Interviewer: The starting design is a 76-residue minibinder against an FMN-dependent NADH:quinone oxidoreductase from Gammaproteobacteria.

The target sequence: MKKLLLIESSPRKQNSLTTDMALRLIERLQSVDTWEVDRLDLWNTDLPDMNGVTMDAKYAVFSGTPMTGEQADHWQRLNRFVTQFAQADMVVLCAPMWNWGIPYRLKHYVDVITQPQLTFNWTPEDGYIPVLPPRDVVVVTSSGGDYTPGSGLEHEDFAYRYLQQWLQYCMGCNVEFVHLTMTATGPEGVANAMKNAEFKIETMIEQYALTA

The starting design: MKLSKLQKAFLKQNKKFAKELKKRADGGESAQSLRAAHMRLLRAYDKAVEEDPDTDKDFVWFVRRVANLEYKEAVK

Folding the sequences together gives this model.
């Protein structure tokens, strides 16, 4: 049975457009294959603090030096979230744009699971080298305006650039984006954003079936 | 101004990736060389869909999808 990890970074619950579209995508995926869905709400999850002890543990692993007992304990608490990500055959990530970037709870999750030797290695010659096998990730984004290519604002989409760099080039994932744009233009704008995203999702499902 | 210039560049990187994939399948050595070719393909894809409005997005998506699956199998 294939495992799907749904990561929700919006605090808006039932009012979250990214969560709503992600659930629609999952429904479509379940209509053509069997998926066990694991749901991670970052606003209802006790993410371990990335404090000084935890950062020292991270650098000890990266540099190959021994950890203290306290550092090892912090490392192990992070490892549970790394394991959850690593066990997923597909990830669906809800990532609304916050201030041209990502929500801070999502950044906290990034810092928890992006760990030397567990999810990446680094060398001067090769840069970031993913540790985990490639997996499909679909990122569902939303923005009040349009920051997509051709909008004239594409260079201001630091959320897209950050997530692409992290997921594709550091973590080694096969990443797709579903953008909900112009969501600040009232109900008709939201309905249009949802309609466009649904069309993208249907196209993706068809292409996945053809290449399965 | 040339239409589809970045799509042509992407397809060229895909040909290079396919060559590296064959070398590895034929007992060639470098996992590093295959990964580098895959990364260049991904960057060329991103550039084509982001910067060239004449890019046939469905076509390049499919080509990249196949390459991603082939890479995943090769590094298994």
């Amino acid at each position: 049975m294939k495992k799907l990890l749904l990561i929700e970074s919006s605090p808006r619950k039932q009012n979250s457009l990214t969560t709503d579209m992600a659930l629609r995508l999952i429904e479509r995926l379940q209509s053509v294959d069997t998926w066990e869905v694991d749901r991670l709400d970052l606003w209802n999850t006790d993410l371990p603090d990335m404090n000084g002890v935890t950062m020292d543990a991270k650098y000890a692993v990266f540099s190959g030096t021994p950890m203290t007992g306290e550092q090892a304990d912090h490392w192990q608490r992070l490892n549970r979230f790394v394991t959850q990500f690593a066990q997923a055959d597909m990830v669906v990530l809800c990532a609304p744009m916050w201030n041209w970037g990502i929500p801070y709870r999502l950044k906290h999750y990034v810092d928890v699971i992006t760990q030397p030797q567990l999810t990446f290695n680094w060398t001067p010659e090769d840069g970031y080298i993913p540790v985990l096998p490639p997996r499909d990730v679909v990122v569902v984004t939303s923005s009040g305006g349009d920051y997509t290519p051709g909008s004239g604002l594409e260079h201001e989409d630091f959320a897209y650039r950050y997530l692409q760099q992290w997921l594709q080039y550091c973590m080694g994932c096969n990443v797709e984006f579903v953008h909900l744009t112009m969501t600040a233009t009232g109900p008709e704008g939201v309905a249009n954003a949802m309609k466009n995203a649904e069309f993208k999702i249907e196209t993706m499902i068809e292409q996945y079936a053809l290449t399965a | 101004m040339k239409l589809s210039k970045l799509q042509k560049a992407f397809l060229k990187q895909n040909k290079k990736f396919a060559k590296e994939l064959k070398k590895r399948a034929d007992g060639g050595e470098s996992a590093q060389s295959l990964r580098a070719a895959h990364m260049r393909l991904l960057r060329a894809y991103d550039k084509a869909v982001e910067e060239d409005p004449d890019t046939d997005k469905d076509f390049v998506w499919f080509v990249r999808r196949v390459a991603n699956l082939e890479y995943k199998e090769a590094v298994k």

How does it sit?

Designer: The structures and effects on binding are all computed, so they are presumably reasonable guesses rather than measurements. Two binder helices form the interface. Helix 2 stretches from the target's D126 and I129, past Q168 and Y169, to Y160 and R161. Helix 3 covers the target's P134, D136 and N174 to E176, and meets the target helix carrying Q207, Y208 and T211.

Interviewer: Binder E51, in helix 2, has no steady contact with the target. Is the E51N mutant predicted to bind more strongly or more weakly than the start?

Designer: Neither, about on par. The asparagine finds no lasting partner either, which may be why losing the charge matters little in this design. The start stays in place.

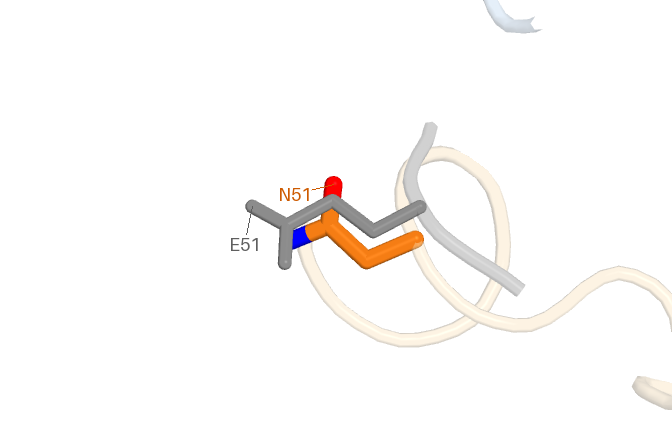
The binder's E51N is shown with the old side chain gray and the new one orange; target residues, otherwise blue, are too distant to appear. Throughout, dashed lines are the polar contacts of just the one model drawn; the text goes by what most predictions agree on, which may be fewer bonds.

Interviewer: Binder E50 touches the target's P149, hydrogen-bonds to Y160 and forms a salt bridge with R161, while binder F62 rests on target T211. Is E50A with F62E modelled as tighter or looser?

Designer: Far looser. The mutant has no reliable placement on the target. Removing a salt bridge and putting a charge in place of a packing ring could each hurt, but I can't separate them.

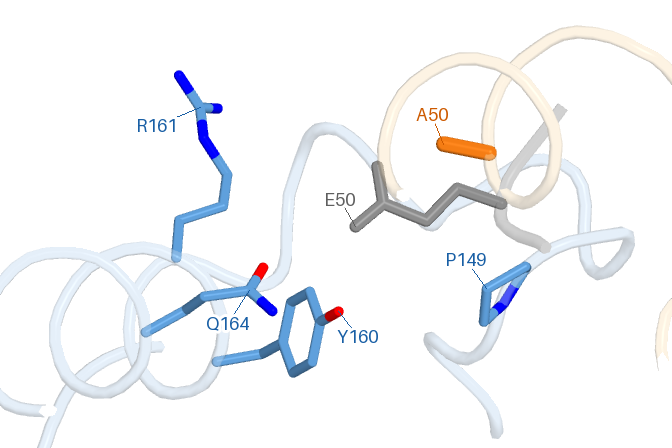
The binder's E50A is shown with target P149, Y160, R161 and Q164.

Interviewer: Binder R43 lies against target Y169 and hydrogen-bonds to it through its own backbone. Does R43K with E50A enhance predicted affinity over the start?

Designer: No, it is diminished. K43 still leans on target Y169 but lacks the hydrogen bond, and A50 only grazes target P149. The lost polar contacts probably account for it, though either mutation could be responsible.

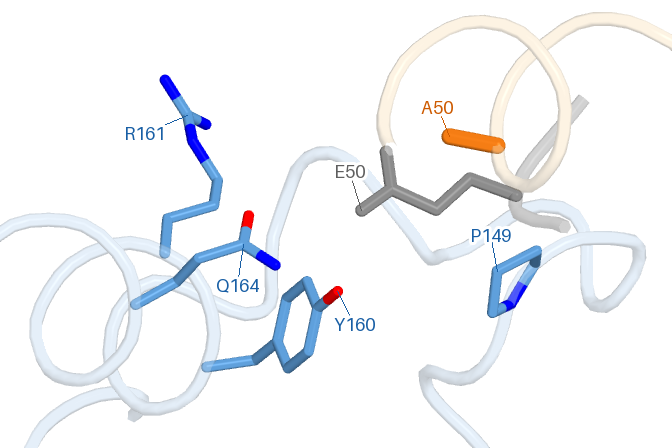
This mutant's E50A appears beside target P149, Y160, R161 and Q164.

Interviewer: Binder K8, in helix 1, makes no regular target contact. Is computed binding up, down or flat after K8L?

Designer: Up, so K8L is carried forward. The leucine doesn't engage the target either, and contacts don't explain the gain. Leucine suits helices and might steady the binder's own fold.

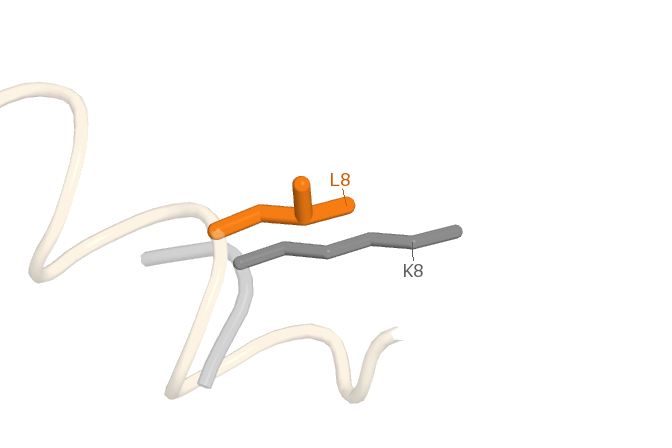
The binder's K8L has no target residue near enough to draw.

Interviewer: In binder helix 3, K72 and V75 both rest on target P134. Should K72A with V75T bind more strongly or more weakly than the best design so far?

Designer: Much more weakly, by prediction. A72 still touches the proline, but T75 doesn't, and binder Y71 comes off it too. New contacts from binder D46 to target Y169 and binder R64 to target Q168 don't compensate. A shorter side chain and a more polar one likely erode the nonpolar cover around the proline.

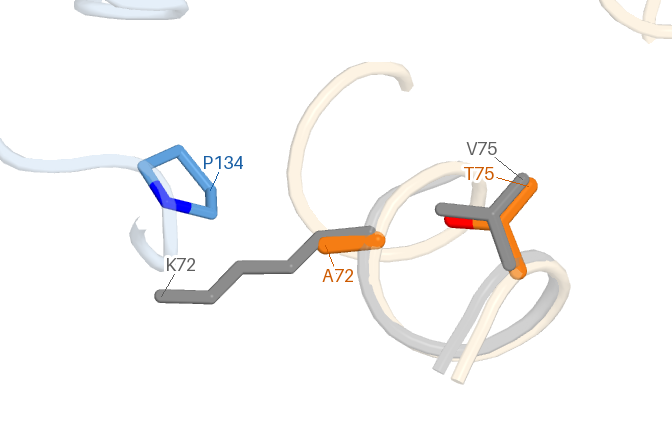
K72A and V75T are shown with target P134, the old binder laid onto the new pose.

Interviewer: Binder N68 sits against target N174. Is N68S expected to be tighter or looser?

Designer: Far looser. The serine hydrogen-bonds to target N174 and touches P134, while binder L42 loses target Y169. Those changes hardly explain so large a drop, but they show that a new hydrogen bond is no guarantee of improvement.

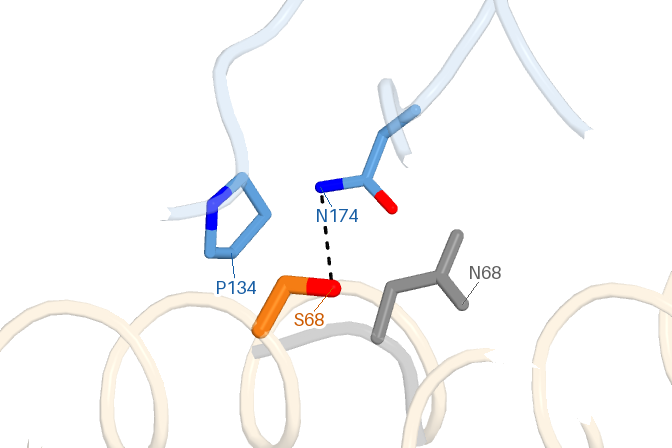
The binder's N68S appears with target P134 and N174.

Interviewer: Binder F62 has its ring on target T211. Does F62Y enhance modelled affinity?

Designer: No, it is comparable, and F62 stays. Tyrosine makes the same contact, suggesting that the ring does the work and the hydroxyl adds little.

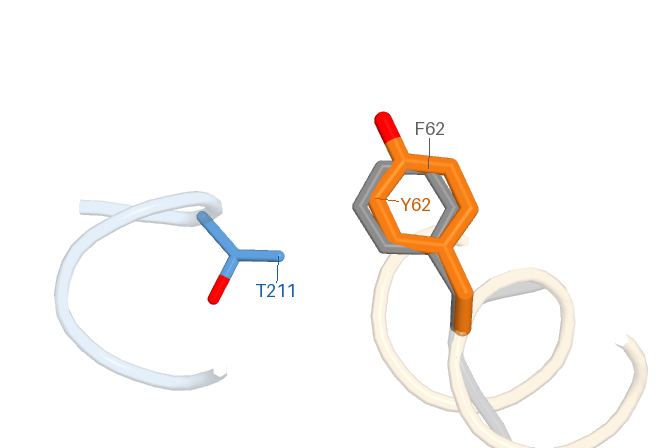
The binder's F62Y is shown beside target T211.

Interviewer: Binder L42, in helix 2, nestles against the target's Q168 and Y169. Up, down or flat after L42E?

Designer: Predicted binding is sharply down, with no dependable bound arrangement. Glutamate is costly to pull out of water, and it probably finds no positive partner here to offset that cost.

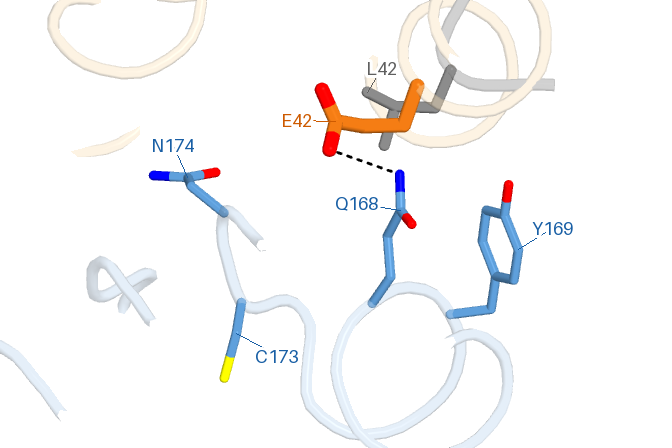
The binder's L42E appears with target Q168, Y169, C173 and N174.

Interviewer: Binder D46 hydrogen-bonds to the target's Q164, Q168 and Y169, and binder L69 touches target T211. Is D46Y with L69Y predicted to be stronger or weaker?

Designer: Much weaker, and where it would sit is uncertain. A bulky tyrosine is unlikely to reproduce aspartate's compact hydrogen-bond network, although L69Y may share the blame.

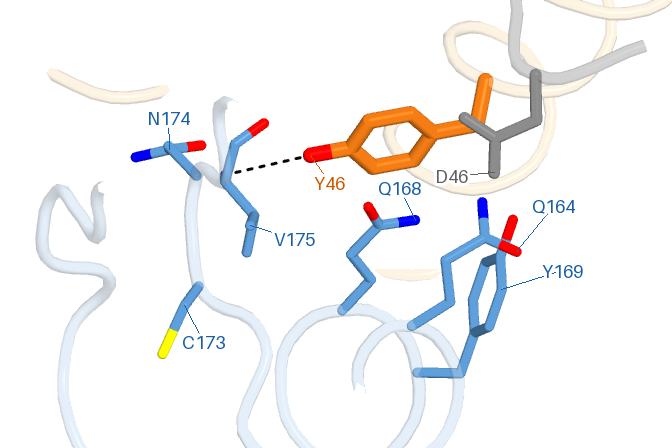
The binder's D46Y is shown among target Q164, Q168, Y169, C173, N174 and V175.

Interviewer: Binder E51 still has no steady target partner. With K8L present, does E51N give a tighter or looser binder than the best design so far?

Designer: Far tighter in the prediction, so E51N joins K8L. N51 itself stays out of contact, but the binder shifts. Its Q32 gains a hydrogen bond to target N121 and rests against N121 and I129. Binder M39 and L42 leave target Y169, and L42 also leaves Q168. The benefit looks indirect and, since E51N made no real difference at the start, seems to depend on K8L.

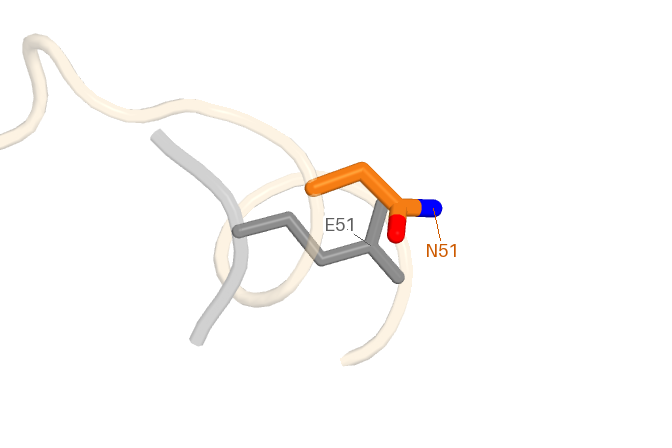
E51N is shown with the old binder laid onto the new pose and no target residue in drawing range.

Interviewer: Binder R40 now forms a salt bridge with target D126, and binder R64 hydrogen-bonds to the target's N174 and V175 backbone. Does R40Q with R64Y enhance computed affinity?

Designer: No, it is diminished. Q40 offers target D126 a hydrogen bond without the charge pairing, and Y64 merely brushes target Q168 and N174. Binder R65 also ends up near the target's K2, another positive charge. Either arginine could be the important loss.

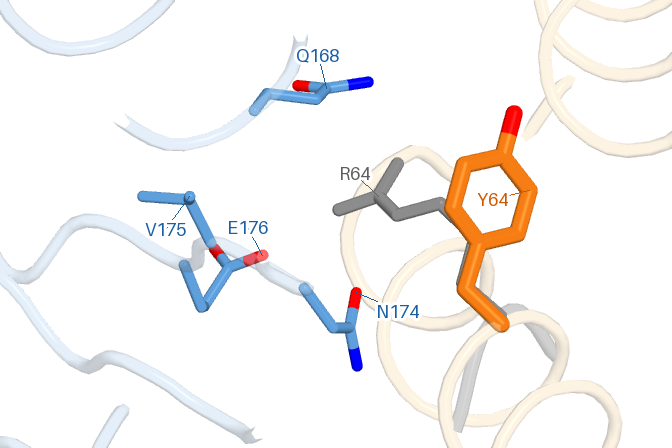
The binder's R64Y appears with target Q168, N174, V175 and E176.

Interviewer: Binder Y45, in helix 2, has no settled target contact, while F59, in helix 3, leans on target Q207. Is expected binding up, down or flat after Y45F with F59N?

Designer: Up, and both are kept. N59 hydrogen-bonds to target Q207, while F45 remains out of contact. Pairing two amides is a plausible source of the gain, but Y45F could help within the binder, and neither mutation appears alone.

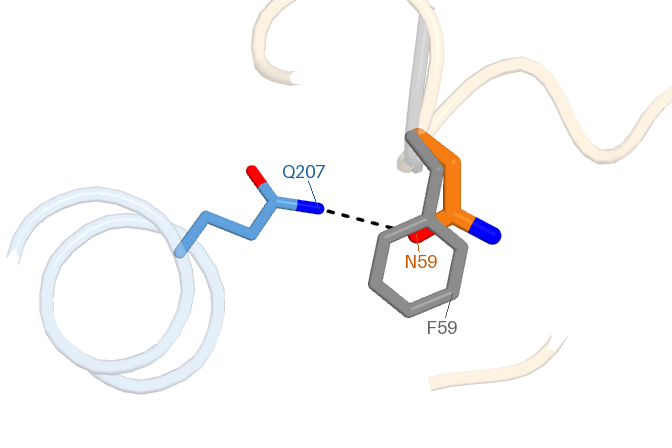
The binder's F59N is shown beside target Q207.

Interviewer: Binder R43 now hydrogen-bonds to the target backbone at Y128 and Y169 and lies against Y169. Binder F62 touches target Q207, L210 and T211. Is R43L with F62W stronger or weaker?

Designer: Neither; it is predicted to be about level, and isn't kept. L43 retains only the packing against target Y169. W62 touches target Q207 and L210 and hydrogen-bonds to the Q207 backbone, while both it and binder L69 lose target T211. Gains and losses may cancel.

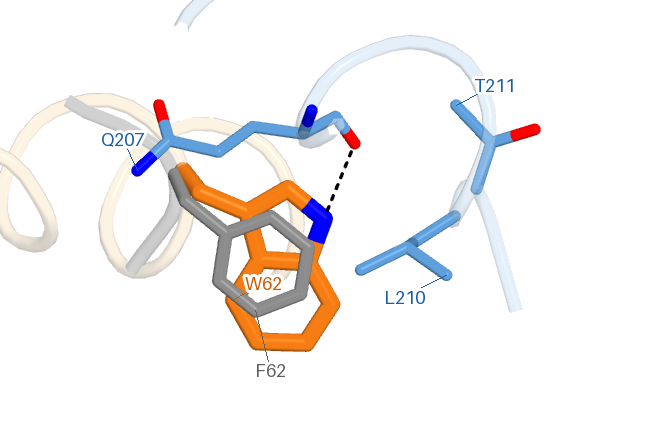
The binder's F62W appears with target Q207, L210 and T211.

Interviewer: Binder R65 lies along the target's D136 and Y208, with a salt bridge to D136 and a hydrogen bond to T211. Binder L69 also touches that threonine. Is R65Q with L69Y modelled as tighter or looser?

Designer: Looser. Q65 touches and hydrogen-bonds to target D136, but the salt bridge and its other contacts are gone, and Y69 finds no stable partner. Binder K72 loses its hydrogen bond to the target's P134 backbone, though binder W61 picks up target V138. Lost charge pairing and lost packing may both contribute.

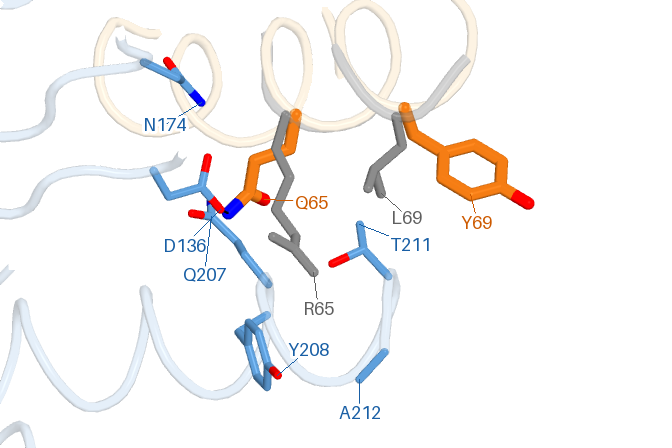
R65Q and L69Y are shown with target D136, N174, Q207, Y208, T211 and A212.

Interviewer: Binder Y71 rests on target P134. Does Y71F enhance predicted affinity over the best design so far?

Designer: No, it is comparable, so Y71 stays. Phenylalanine meets the proline too. Aromatic rings pair well with proline, and the hydroxyl appears dispensable.

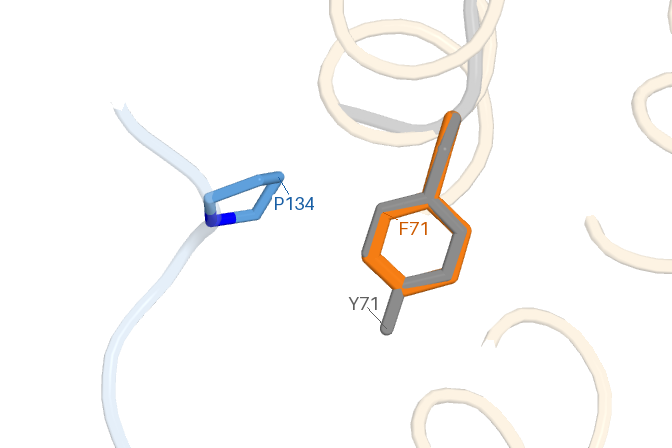
The binder's Y71F appears beside target P134.

Interviewer: Take binder R65, with its contacts to target D136, Y208 and T211. Up, down or flat after R65P?

Designer: Computed binding is far down. P65 touches only target N174. Binder D58 loses its hydrogen bond to target Q207, and binder W61 loses those to target N174, despite new packing on target V138 and Q207. Proline removes the charge and lacks the backbone hydrogen a helix needs, so it probably distorts helix 3 as well.

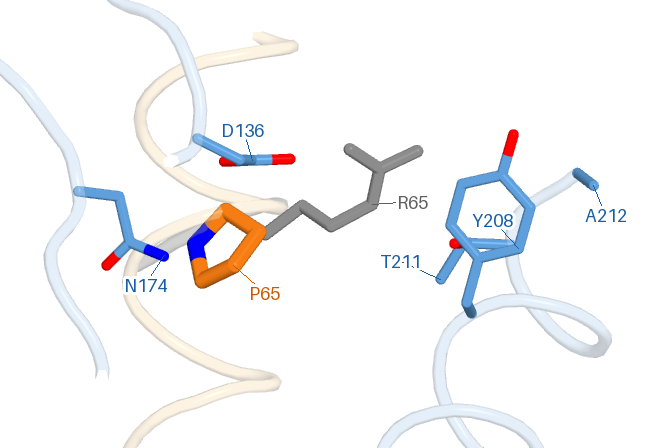
The binder's R65P is shown with target D136, N174, Y208, T211 and A212.

Interviewer: And R65K, replacing that same partner of target D136? Is it expected to be stronger or weaker?

Designer: Neither, about on par, and R65 stays. Lysine preserves the salt bridge and lies along target D136, Y208 and T211, without the hydrogen bond to T211. Binder R64 also gains contact with target Q168. Taken with the glutamine and proline mutants, this suggests that a long, positive side chain is what counts.

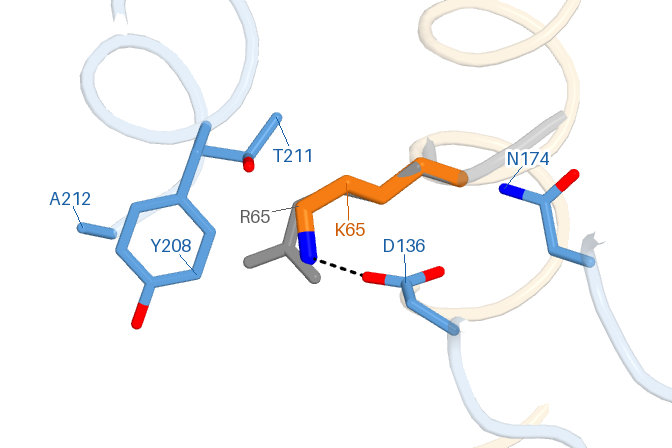
The binder's R65K appears with target D136, N174, Y208, T211 and A212.

Interviewer: Which design is best overall?

Designer: The one carrying K8L, Y45F, E51N and F59N. It is predicted to bind far better than the start, and its interface is modelled with confidence.

Its sequence: MKLSKLQLAFLKQNKKFAKELKKRADGGESAQSLRAAHMRLLRAFDKAVENDPDTDKDNVWFVRRVANLEYKEAVK

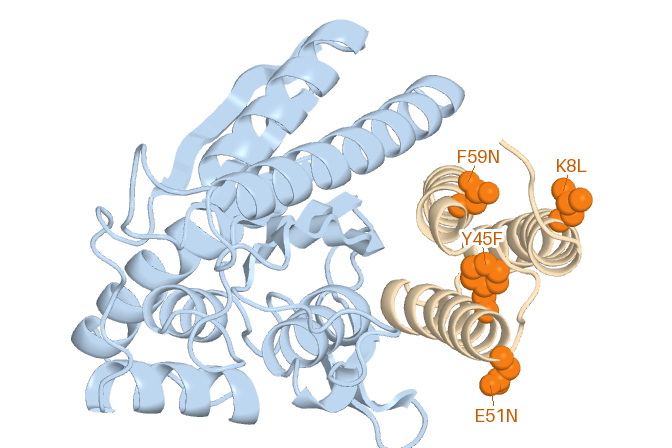
The whole final complex has the target in pale blue and the binder in pale orange, with side chains that differ from the start as orange spheres.

Interviewer: What does this target want from a binder?

Designer: On helix 3, the predictions favor a long, positive side chain at 65, arginine or lysine, facing target D136. They favor an aromatic ring at 62 against the target's Q207 to T211 stretch, and cover for target P134 from N68, K72 and a ring at 71. Binder W61 spreads over target N174 to E176 and M204, though no mutant tests it, and R64 hydrogen-bonds to that same target strand.

On helix 2, they favor polar partners: Q32 for target N121, R35 for the target backbone, R40 for target D126, and D46 for target Q168 and Y169. They also favor L8 with N51, neither in steady contact with the target, and F45 together with N59, whose amide meets target Q207.

They argue against proline at binder position 65, serine at 68 and, at least before the pose shifts, glutamate at 42. With less certainty, since the mutations come in pairs, they discourage a negative charge at 62, tyrosine at 46, 64 or 69, alanine at 50, and replacing K72 and V75 with alanine and threonine.